Substitutions at the interface of an antibody Fv designed against RsfS

The target was the bacterial ribosomal silencing factor RsfS, which hinders joining of the ribosomal subunits. The site combined a largely hydrophobic surface, formed by strands and a helical stretch near the C terminus, with several acidic side chains. All structures and binding effects described here were predicted computationally, and none is an experimental finding.

Target sequence: MQGTELQQFVIDKLEDSKAQDIVSIDVRGKSNITDCMVICTGTSNRHLMSVAHNLVDDCREAGIMPLGVEGQGISDWIIVDLGELMVHVMQEDSRRMYELEKLWS

Starting Fv: VH: QVQLVQSGAEVKKPGASVKVSCKASGYTSLLDIYNWMRQAPGQGLEWMGWILRVFGKTTYADKFQGRVTFTLDTSISTAYMELSRLRSDDTAVYYCARNNAYGPIPMEYWGQGTLVTVSS VL: DVVMTQSPLSLPVTLGQPASISCRSSQSLVAPDGRNRLHWYLQKPGQSPQLLIYLASNRYSGVPDRFSGSGSGTDFTLKISRVEAEDVGVYYCMQGVQIPFTFGQGTKLEIK

Co-folded model of the target and the binder:
């Protein structure tokens, strides 16, 4: 599963986990780290962990091996790295403060 | 233990630029934040902005916008602050400080400071 | 910008006696998660600042329990129950709720 199909799979799984304000940003040709960023908001530290955990489990069940997860634990921001797609699960105040979306908007 | 080691003191003339380095040990997180502060002689602390390791996202305090540039070389775990068009009132000790974006602890680790003196 | 006002600016204290430093902000420091993003730093003579208290009341690792922080909203206090010689320096409050992050003017604590 790659490209647009992977992107839609991830968005669907984030929606299933009740993540809010899901935004997808194509960064091909603009970043060396990944091709696409998906940014969403969780409502609490527990919700952020649940969203990330569920996404990782769903990816593994679909045969998608995450490259890594950063920020687990006491967290206002979790990153799930899928290689061509990087998922950012953030609390609202972190999302507003760091303004990742403005880098390429 | 995290350590931040800054470059040595600098003496500059008005109108010049200065570039201060901040080398970190144990640098491994995409969510590391490098803050830059300054402290004029006998004065308090002033936040200049930060660079977020993930994507090199910079944020500058409005006062410094257009004169300061933050960069990060992840291959050698070193953050840089460059301040241009120096004036005598830029004389200060410049500090880097690191924390991570996923936790609640601000500016956790501090470099030793770099004195920049601007005089004609 | 959020203005941070400390009092007193100069604090001479007898060794072994308590000390108290006030910090007031021009607006609430309560983040959307309900936490007060007010932090305290100590700058000892000739040293860089070091974190003492984060989120108004949490002692940073290795900070002695004679240091305590309290307050909410716009009014915050740092207390030292018994001042020791190593506590000499300038104390700063800092708000982390809004960019640009801002510091108080500093309180210079000295042993008299």
């Amino acid at each position: 599963m790659q490209g647009t199909e992977l992107q839609q799979f991830v968005i669907d799984k984030l929606e299933d986990s009740k993540a809010q304000d899901i935004v997808s940003i194509d960064v091909r040709g603009k970043s060396n780290i990944t091709d696409c960023m998906v940014i969403c908001t969780g409502t609490s530290n527990r919700h952020l962990m649940s969203v990330a955990h569920n996404l990782v489990d769903d990816c593994r069940e679909a045969g998608i091996m995450p490259l890594g997860v950063e920020g687990q634990g006491i967290s206002d921001w979790i990153i799930v790295d899928l290689g061509e797609l990087m998922v950012h699960v953030m609390q609202e105040d972190s999302r507003r403060m760091y303004e990742l979306e403005k880098l390429w908007s | 233990q995290v350590q931040l080691v800054q470059s040595g003191a600098e003496v500059k003339k008005p109108g010049a630029s200065v570039k201060v380095s901040c080398k970190a040990s144990g640098y491994t997180s995409l969510l590391d934040i490098y803050n830059w502060m300054r402290q004029a002689p006998g004065q308090g602390l002033e936040w200049m902005g930060w660079i977020l390791r993930v994507f090199g996202k910079t944020t500058y305090a409005d006062k410094f916008q257009g004169r300061v540039t933050f960069t990060l070389d992840t291959s050698i775990s070193t953050a840089y602050m460059e301040l241009s068009r120096l004036r005598s009132d830029d004389t200060a000790v410049y500090y880097c400080a690191r924390n991570n974006a996923y936790g609640p602890i601000p500016m956790e680790y501090w470099g030793q400071g770099t004195l920049v003196t601007v005089s004609s | 910008d959020v203005v941070m006002t400390q009092s007193p600016l100069s604090l001479p204290v007898t060794l072994g006696q308590p000390a108290s430093i006030s910090c007031r902000s021009s607006q609430s420091l309560v983040a959307p998660d309900g936490r007060n993003r007010l932090h305290w730093y100590l700058q000892k003579p000739g040293q860089s600042p070091q974190l003492l208290i984060y989120l108004a009341s949490n002692r940073y690792s290795g900070v002695p329990d004679r240091f305590s922080g309290s307050g909410s909203g716009t009014d915050f206090t740092l207390k030292i129950s018994r001042v020791e010689a190593e506590d000499v320096g300038v104390y700063y409050c800092m708000q982390g709720v809004q960019i640009p992050f801002t510091f108080g003017q500093g309180t210079k604590l000295e042993i008299k």

Residues were numbered sequentially along each chain, not by an antibody convention. Each mutant was made from, and compared with, the best design up to that point, called the reference. In the starting Fv, the heavy chain covered target Trp77, Tyr98 and a hydrophobic pocket, while the light chain formed salt bridges with target Asp76 and Asp93.

Heavy-chain Leu30→Asn and Lys57→Trp together were expected to lower affinity for the target greatly. In the reference, Leu30 of CDR-H1 lay against target Glu70 and hydrogen-bonded to it through the backbone, and Lys57 of CDR-H2 rested on target Glu99 and Leu103. The mutant could not be placed reliably on the target, so its contacts offered no explanation, and neither change could be blamed individually. Both were discarded.

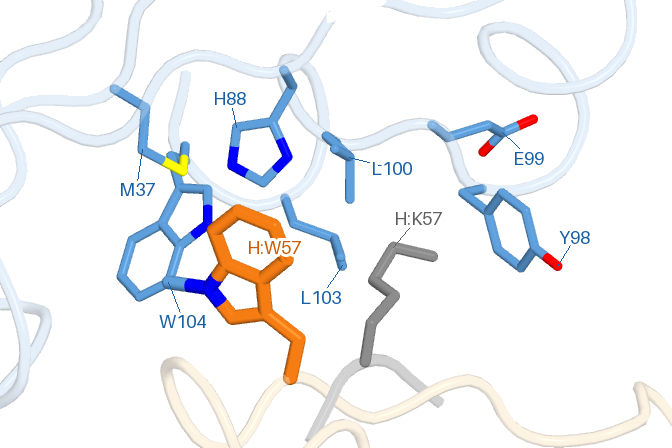
Heavy-chain Lys57→Trp, with the old side chain gray, the new one orange and target residues, including Tyr98, Glu99 and Leu103, blue. Each close-up shows one of several predicted models, with close polar atoms joined by dashes; some don't hold up in repeat predictions, and the text doesn't count them.

Between the reference and a mutant with heavy-chain Lys57→Ser and light-chain Arg37→Glu, the better predicted binder was by far the reference. Light-chain Arg37 in CDR-L1 had formed a salt bridge with target Asp93, which a glutamate would probably repel, and serine would offer less reach toward target Leu103 than lysine. These remained inferences, because the binding geometry of the mutant was uncertain. The reference was unchanged.

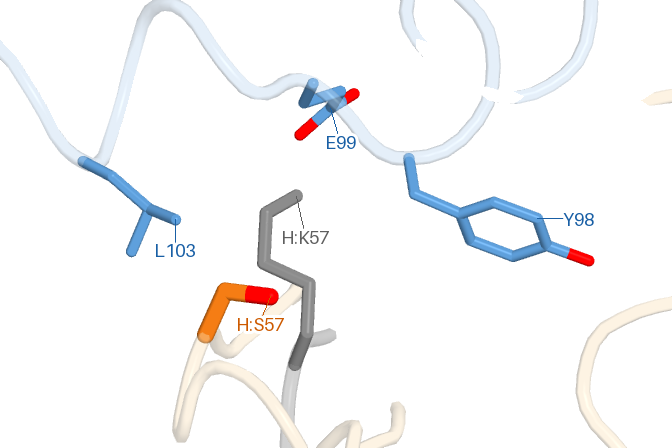
Heavy-chain Lys57→Ser beside target Tyr98, Glu99 and Leu103.

Heavy-chain Phe55→Tyr improved predicted binding. This CDR-H2 phenylalanine had occupied the pocket lined by target Ile33, Met37, Met86, Leu100, Leu103 and Trp104. Tyrosine kept those contacts and added both packing and a hydrogen bond with target His88. Its hydroxyl apparently suited a polar group in an otherwise hydrophobic pocket, and the mutant became the reference.

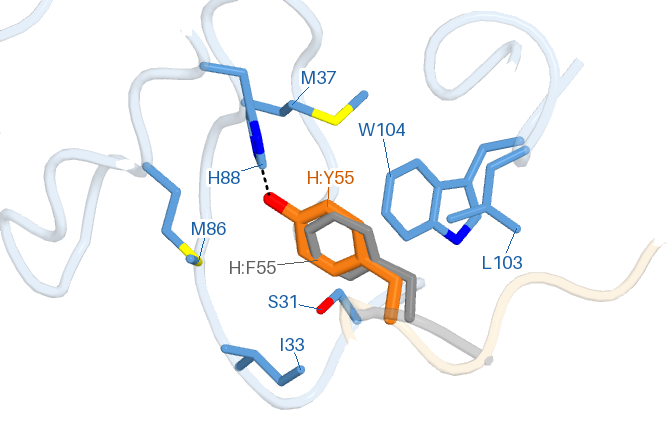
Heavy-chain Phe55→Tyr among target Ile33, Met37, Met86, His88 and Trp104.

The heavy-chain Ile33→Trp change seemed to hurt modelled binding and was not retained. The CDR-H1 isoleucine had touched target Tyr98, and tryptophan also reached target Trp77. However, heavy-chain Ala101 lost contact with both rings, and heavy-chain Tyr102 exchanged its backbone hydrogen bond with target Asp76 for one with Ile74. The bulky indole probably displaced CDR-H3, at a cost that new contacts elsewhere did not repay.

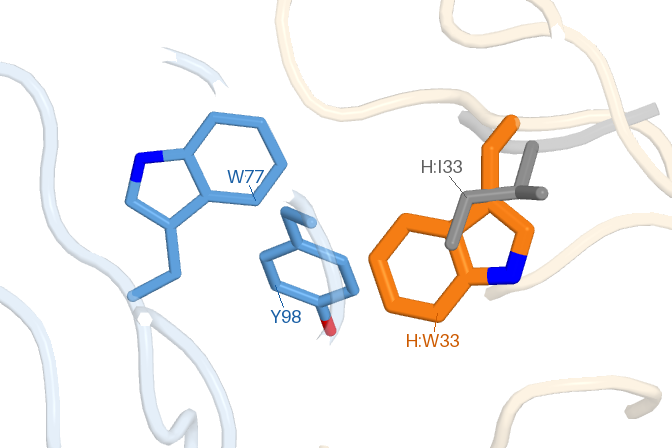
Heavy-chain Ile33→Trp with target Trp77 and Tyr98.

After light-chain Asp33→Ser and Arg37→Tyr, the Fv was predicted to show a large gain in affinity over the reference. Within CDR-L1, Asp33 had made no lasting target contact, whereas Ser33 hydrogen-bonded to target Asp93 through both backbone and side chain. Light-chain Tyr37 replaced the salt bridge to that aspartate with a hydrogen bond and packing. Light-chain Arg35 took up a salt bridge to it instead, and light-chain Pro32 shifted to target Glu92. Removing a nearby negative charge and surrounding the carboxylate with donors plausibly explained the gain, although the changes were not tested separately. Both were carried forward.

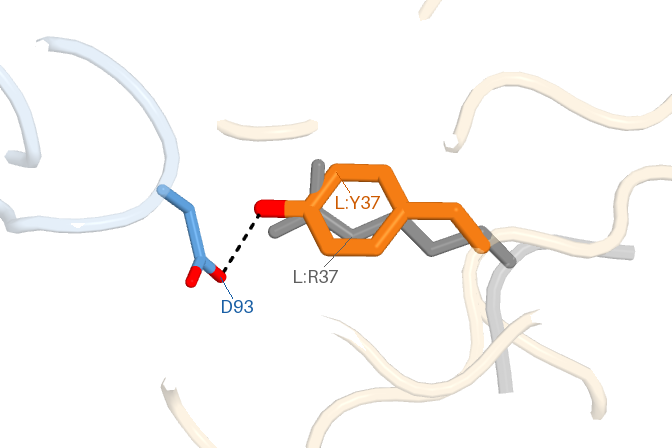
Light-chain Arg37→Tyr with target Asp93.

Light-chain Gln98→Met was expected to leave affinity essentially intact. Both side chains at this CDR-L3 position only grazed target Met97, so the added hydrophobicity probably had little surface to act on. The reference was kept.

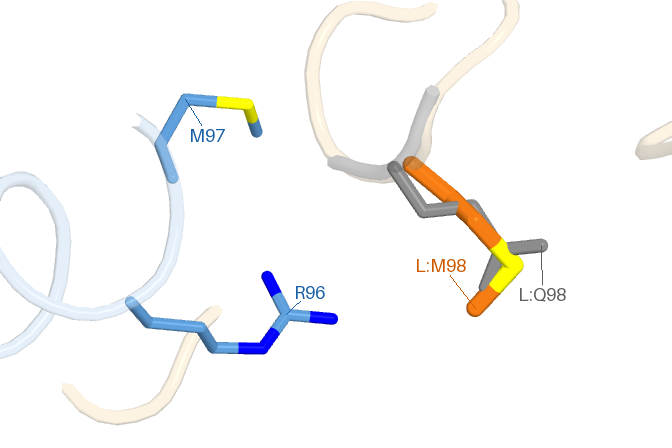
Light-chain Gln98→Met near target Arg96 and Met97.

Of the reference and a mutant with heavy-chain Val54→Tyr and Tyr102→Thr, neither was clearly the better predicted binder. In CDR-H2, Val54 had contacted target Trp77, whereas Tyr54 reached target Ile79 and Met86 and hydrogen-bonded to His88. Heavy-chain Tyr55 lost its own Met86 contact and His88 bond, suggesting that the adjacent tyrosines competed for partners. In CDR-H3, Thr102 gave up contact with target Gly71 but preserved the backbone hydrogen bonds to Ser75 and Asp76. Neither change was adopted.

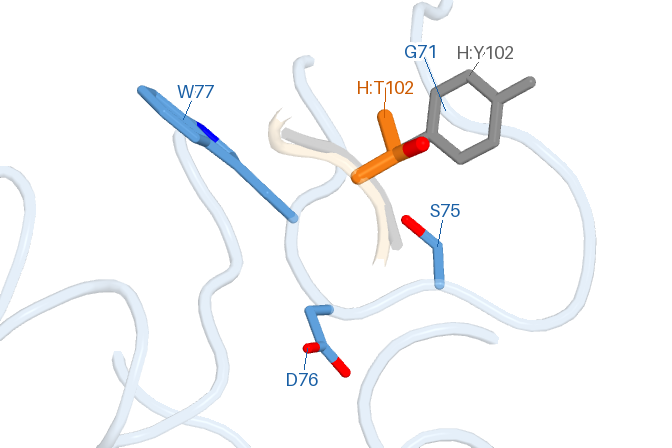
Heavy-chain Tyr102→Thr beside target Gly71, Ser75, Asp76 and Trp77.

Light-chain Pro32→Lys had no appreciable effect on predicted binding. The CDR-L1 proline had lain against target Glu92 and Arg96. Lysine kept only the former contact and added a salt bridge there, while light-chain Arg35 lost its bridge to target Asp93. One ion pair may simply have offset the other, and proline was retained.

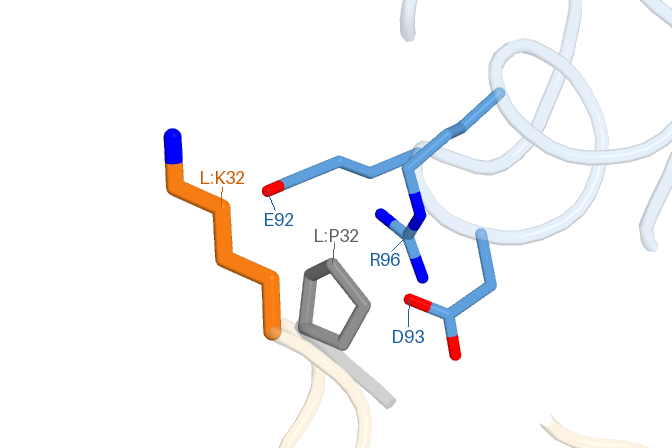
Light-chain Pro32→Lys with target Glu92, Asp93 and Arg96.

The light-chain Phe101→Trp change seemed to do little to computed affinity. Phenylalanine in CDR-L3 had packed against target Met97, which the larger tryptophan only brushed. Close packing at this spot was apparently not critical, and the reference stood.

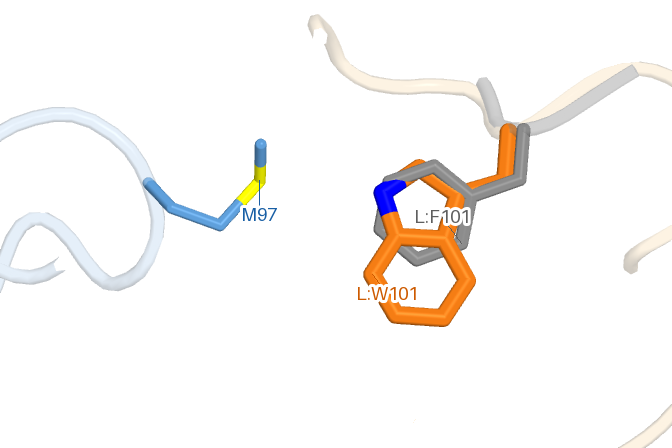
Light-chain Phe101→Trp beside target Met97.

After heavy-chain Tyr55→Met and light-chain Ala31→Arg, the Fv showed a large predicted loss in affinity relative to the reference. Methionine still met part of the pocket and reached target Val27 and Ser31, but it lost Met86, Leu100 and the hydrogen bond to His88. In CDR-L1, arginine touched target Asp93 as alanine had, but placed a positive charge near target Arg96. The bonds from light-chain Arg35 and Tyr37 to target Asp93 also disappeared. Poorer pocket filling and charge repulsion could each have contributed, and both changes were dropped.

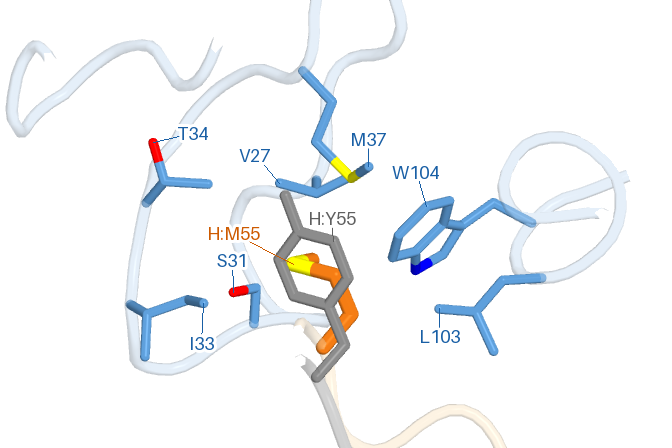
Heavy-chain Tyr55→Met among target Val27, Ser31, Ile33, Met37, Leu103 and Trp104.

Heavy-chain Tyr102→Phe with light-chain Ser33→His was expected to lower affinity sharply and was not kept. Phenylalanine reproduced the contacts of tyrosine with target Gly71, Ser75 and Asp76. Histidine, by contrast, lay against target Glu92 without the hydrogen bonds that serine had made to Asp93, and light-chain Arg35 lost its salt bridge to the same aspartate. The contacts thus pointed to the light-chain change, although it was not isolated.

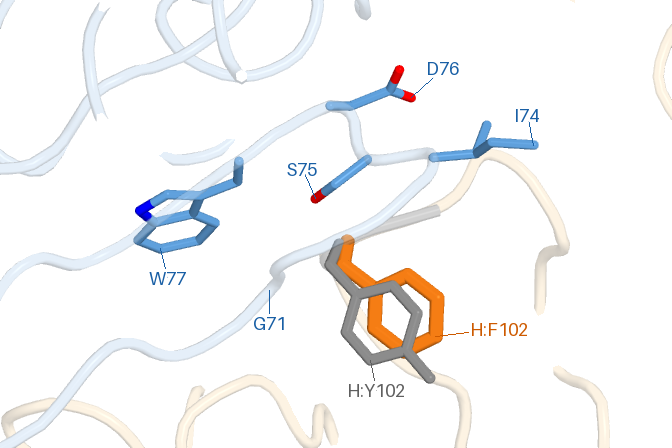
Heavy-chain Tyr102→Phe with target Gly71, Ile74, Ser75, Asp76 and Trp77.

Between the reference and a mutant with heavy-chain Leu31→Thr and Lys57→Val, neither stood out as the better modelled binder. In CDR-H1, threonine kept the contacts of leucine with target Trp77 and Ile79 but no longer reached Glu70. In CDR-H2, valine still met target Leu103, while giving up the contact of lysine with Glu99 and its hydrogen bond to the backbone of Tyr98. New interactions, from heavy-chain Val54 to target Ile79 and from light-chain Arg35 to target Gln91, may have balanced these and other losses. The reference remained in place.

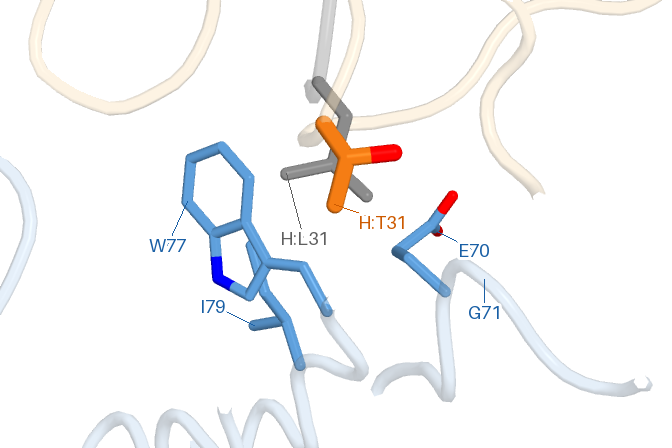
Heavy-chain Leu31→Thr beside target Glu70, Gly71, Trp77 and Ile79.

Heavy-chain Tyr55→Phe weakened predicted binding. Phenylalanine still touched target His88 but could not hydrogen-bond to it, and it no longer met target Met86 or Leu103. Heavy-chain Ser29, Leu52 and Val54 also lost interactions with target Glu70, Tyr98 and Trp77, respectively. This single reversal supported the value of the hydroxyl in a second light-chain background, and tyrosine stayed.

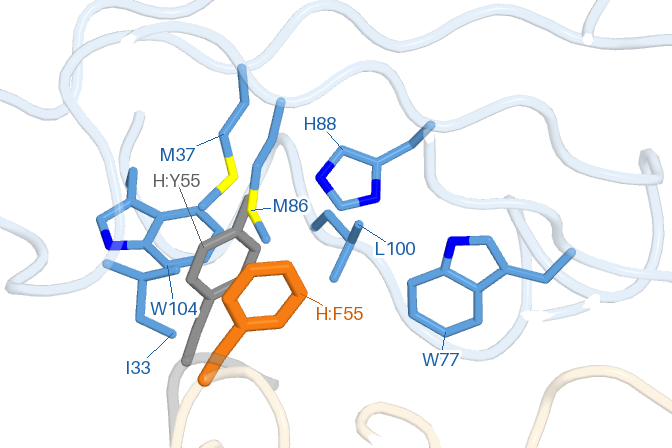
Heavy-chain Tyr55→Phe among target Ile33, Met37, Met86, His88, Leu100 and Trp104.

The heavy-chain Tyr102→Phe and light-chain Arg35→Pro changes together seemed to hurt computed affinity. Phenylalanine preserved the backbone hydrogen bonds to target Ser75 and Asp76, although here it lost contact with Gly71. The CDR-L1 arginine had formed salt bridges with both target Asp76 and Asp93, whereas the short, uncharged proline only skimmed the latter. Leaving these acids without their positive partner was the likelier cause, but a contribution from phenylalanine could not be excluded. Neither change was carried forward.

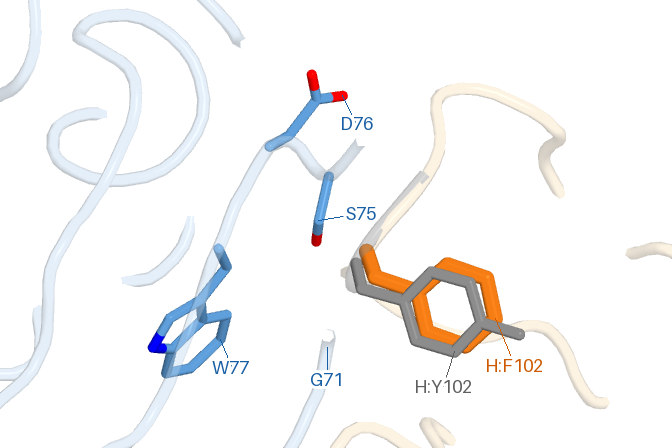
Heavy-chain Tyr102→Phe near target Gly71, Ser75, Asp76 and Trp77.

After heavy-chain Ile33→Leu and Tyr102→Ser, the Fv showed a predicted gain in affinity over the reference. Leucine in CDR-H1 rested on target Tyr98 as isoleucine had. Serine in CDR-H3 lost the contact with target Gly71 but kept the hydrogen bonds to Ser75 and Asp76, which ran through its backbone and needed no aromatic ring. Elsewhere, light-chain Arg35 gained a hydrogen bond to target Gln91, and heavy-chain Leu52 lost contact with target Tyr98. These small differences did not clearly explain the gain, and neither change could be credited alone. The mutant became the reference.

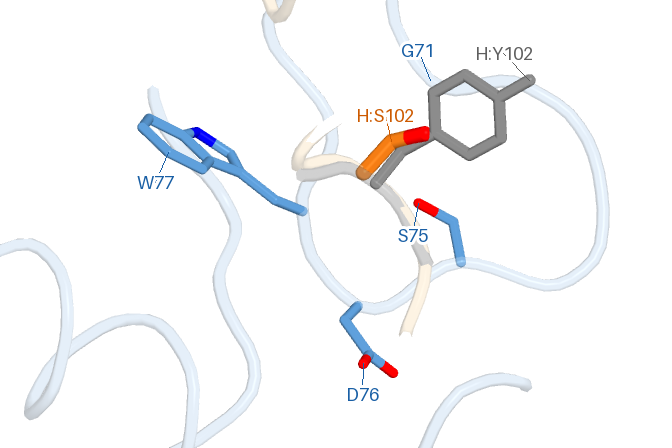
Heavy-chain Tyr102→Ser with target Gly71, Ser75, Asp76 and Trp77.

Heavy-chain Lys57→Tyr with Pro104→Asp was expected to leave affinity about where it was. Tyrosine in CDR-H2 kept the contact with target Leu103 and the hydrogen bond to the Tyr98 backbone, and it added packing against Leu100 and a bond to the Glu99 backbone. Heavy-chain Leu31, Val54 and Tyr55, however, lost contacts with target Glu70, Trp77 and Leu100, respectively, which may have cancelled the additions. Aspartate in CDR-H3, like proline, made only marginal contact with target Asp76. Neither change was retained.

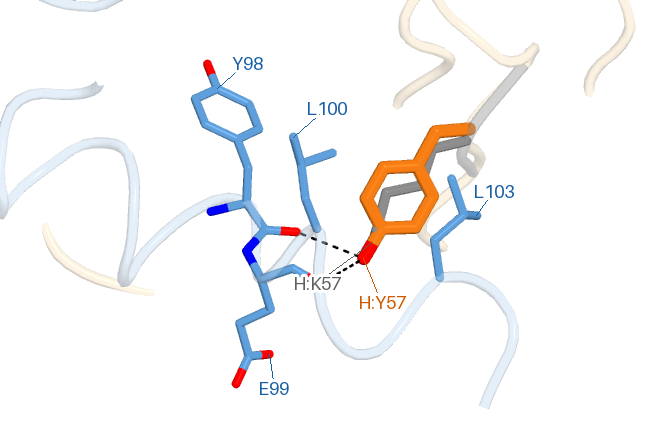
Heavy-chain Lys57→Tyr beside target Tyr98, Glu99, Leu100 and Leu103.

The best design overall carried heavy-chain Ile33→Leu, Phe55→Tyr and Tyr102→Ser, together with light-chain Asp33→Ser and Arg37→Tyr. It was predicted to bind far better than the starting Fv, and its interface was modelled with confidence.

Final Fv: VH: QVQLVQSGAEVKKPGASVKVSCKASGYTSLLDLYNWMRQAPGQGLEWMGWILRVYGKTTYADKFQGRVTFTLDTSISTAYMELSRLRSDDTAVYYCARNNASGPIPMEYWGQGTLVTVSS VL: DVVMTQSPLSLPVTLGQPASISCRSSQSLVAPSGRNYLHWYLQKPGQSPQLLIYLASNRYSGVPDRFSGSGSGTDFTLKISRVEAEDVGVYYCMQGVQIPFTFGQGTKLEIK

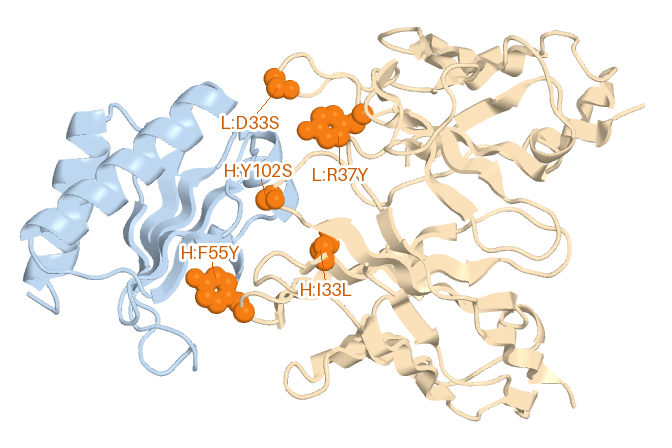
The whole final complex, with the target pale blue, the Fv pale orange and the side chains that differ from the starting design shown as orange spheres.

Taken together, the predictions favored an Fv anchored at the hydrophobic pocket and at target Asp93. The pocket was best served by tyrosine at heavy-chain position 55, whose ring filled it while the hydroxyl bonded to target His88. Around target Asp93, the preferred light-chain side chains were hydrogen-bond donors, a small serine at position 33 and tyrosine at 37, with arginine at 35 bridging to both target Asp76 and Asp93. Between these anchors, target Trp77 and Tyr98 were covered by heavy-chain Trp50 and by aliphatic side chains at heavy-chain positions 31, 33, 52, 54 and 101. Heavy-chain position 102 engaged the target mainly through its backbone, so serine sufficed, and light-chain positions 32, 98 and 101 tolerated the changes tried.

The predictions disfavored removing the hydroxyl at heavy-chain position 55 or placing bulky tryptophan at heavy-chain position 33. Less certainly, because the evidence came from paired changes, they also argued against acidic light-chain residues near target Asp93, histidine at light-chain position 33, loss of light-chain Arg35, and a positive charge at light-chain position 31 beside target Arg96. Heavy-chain position 57 accepted valine or tyrosine, but serine and tryptophan there appeared only in double mutants predicted to bind much more weakly.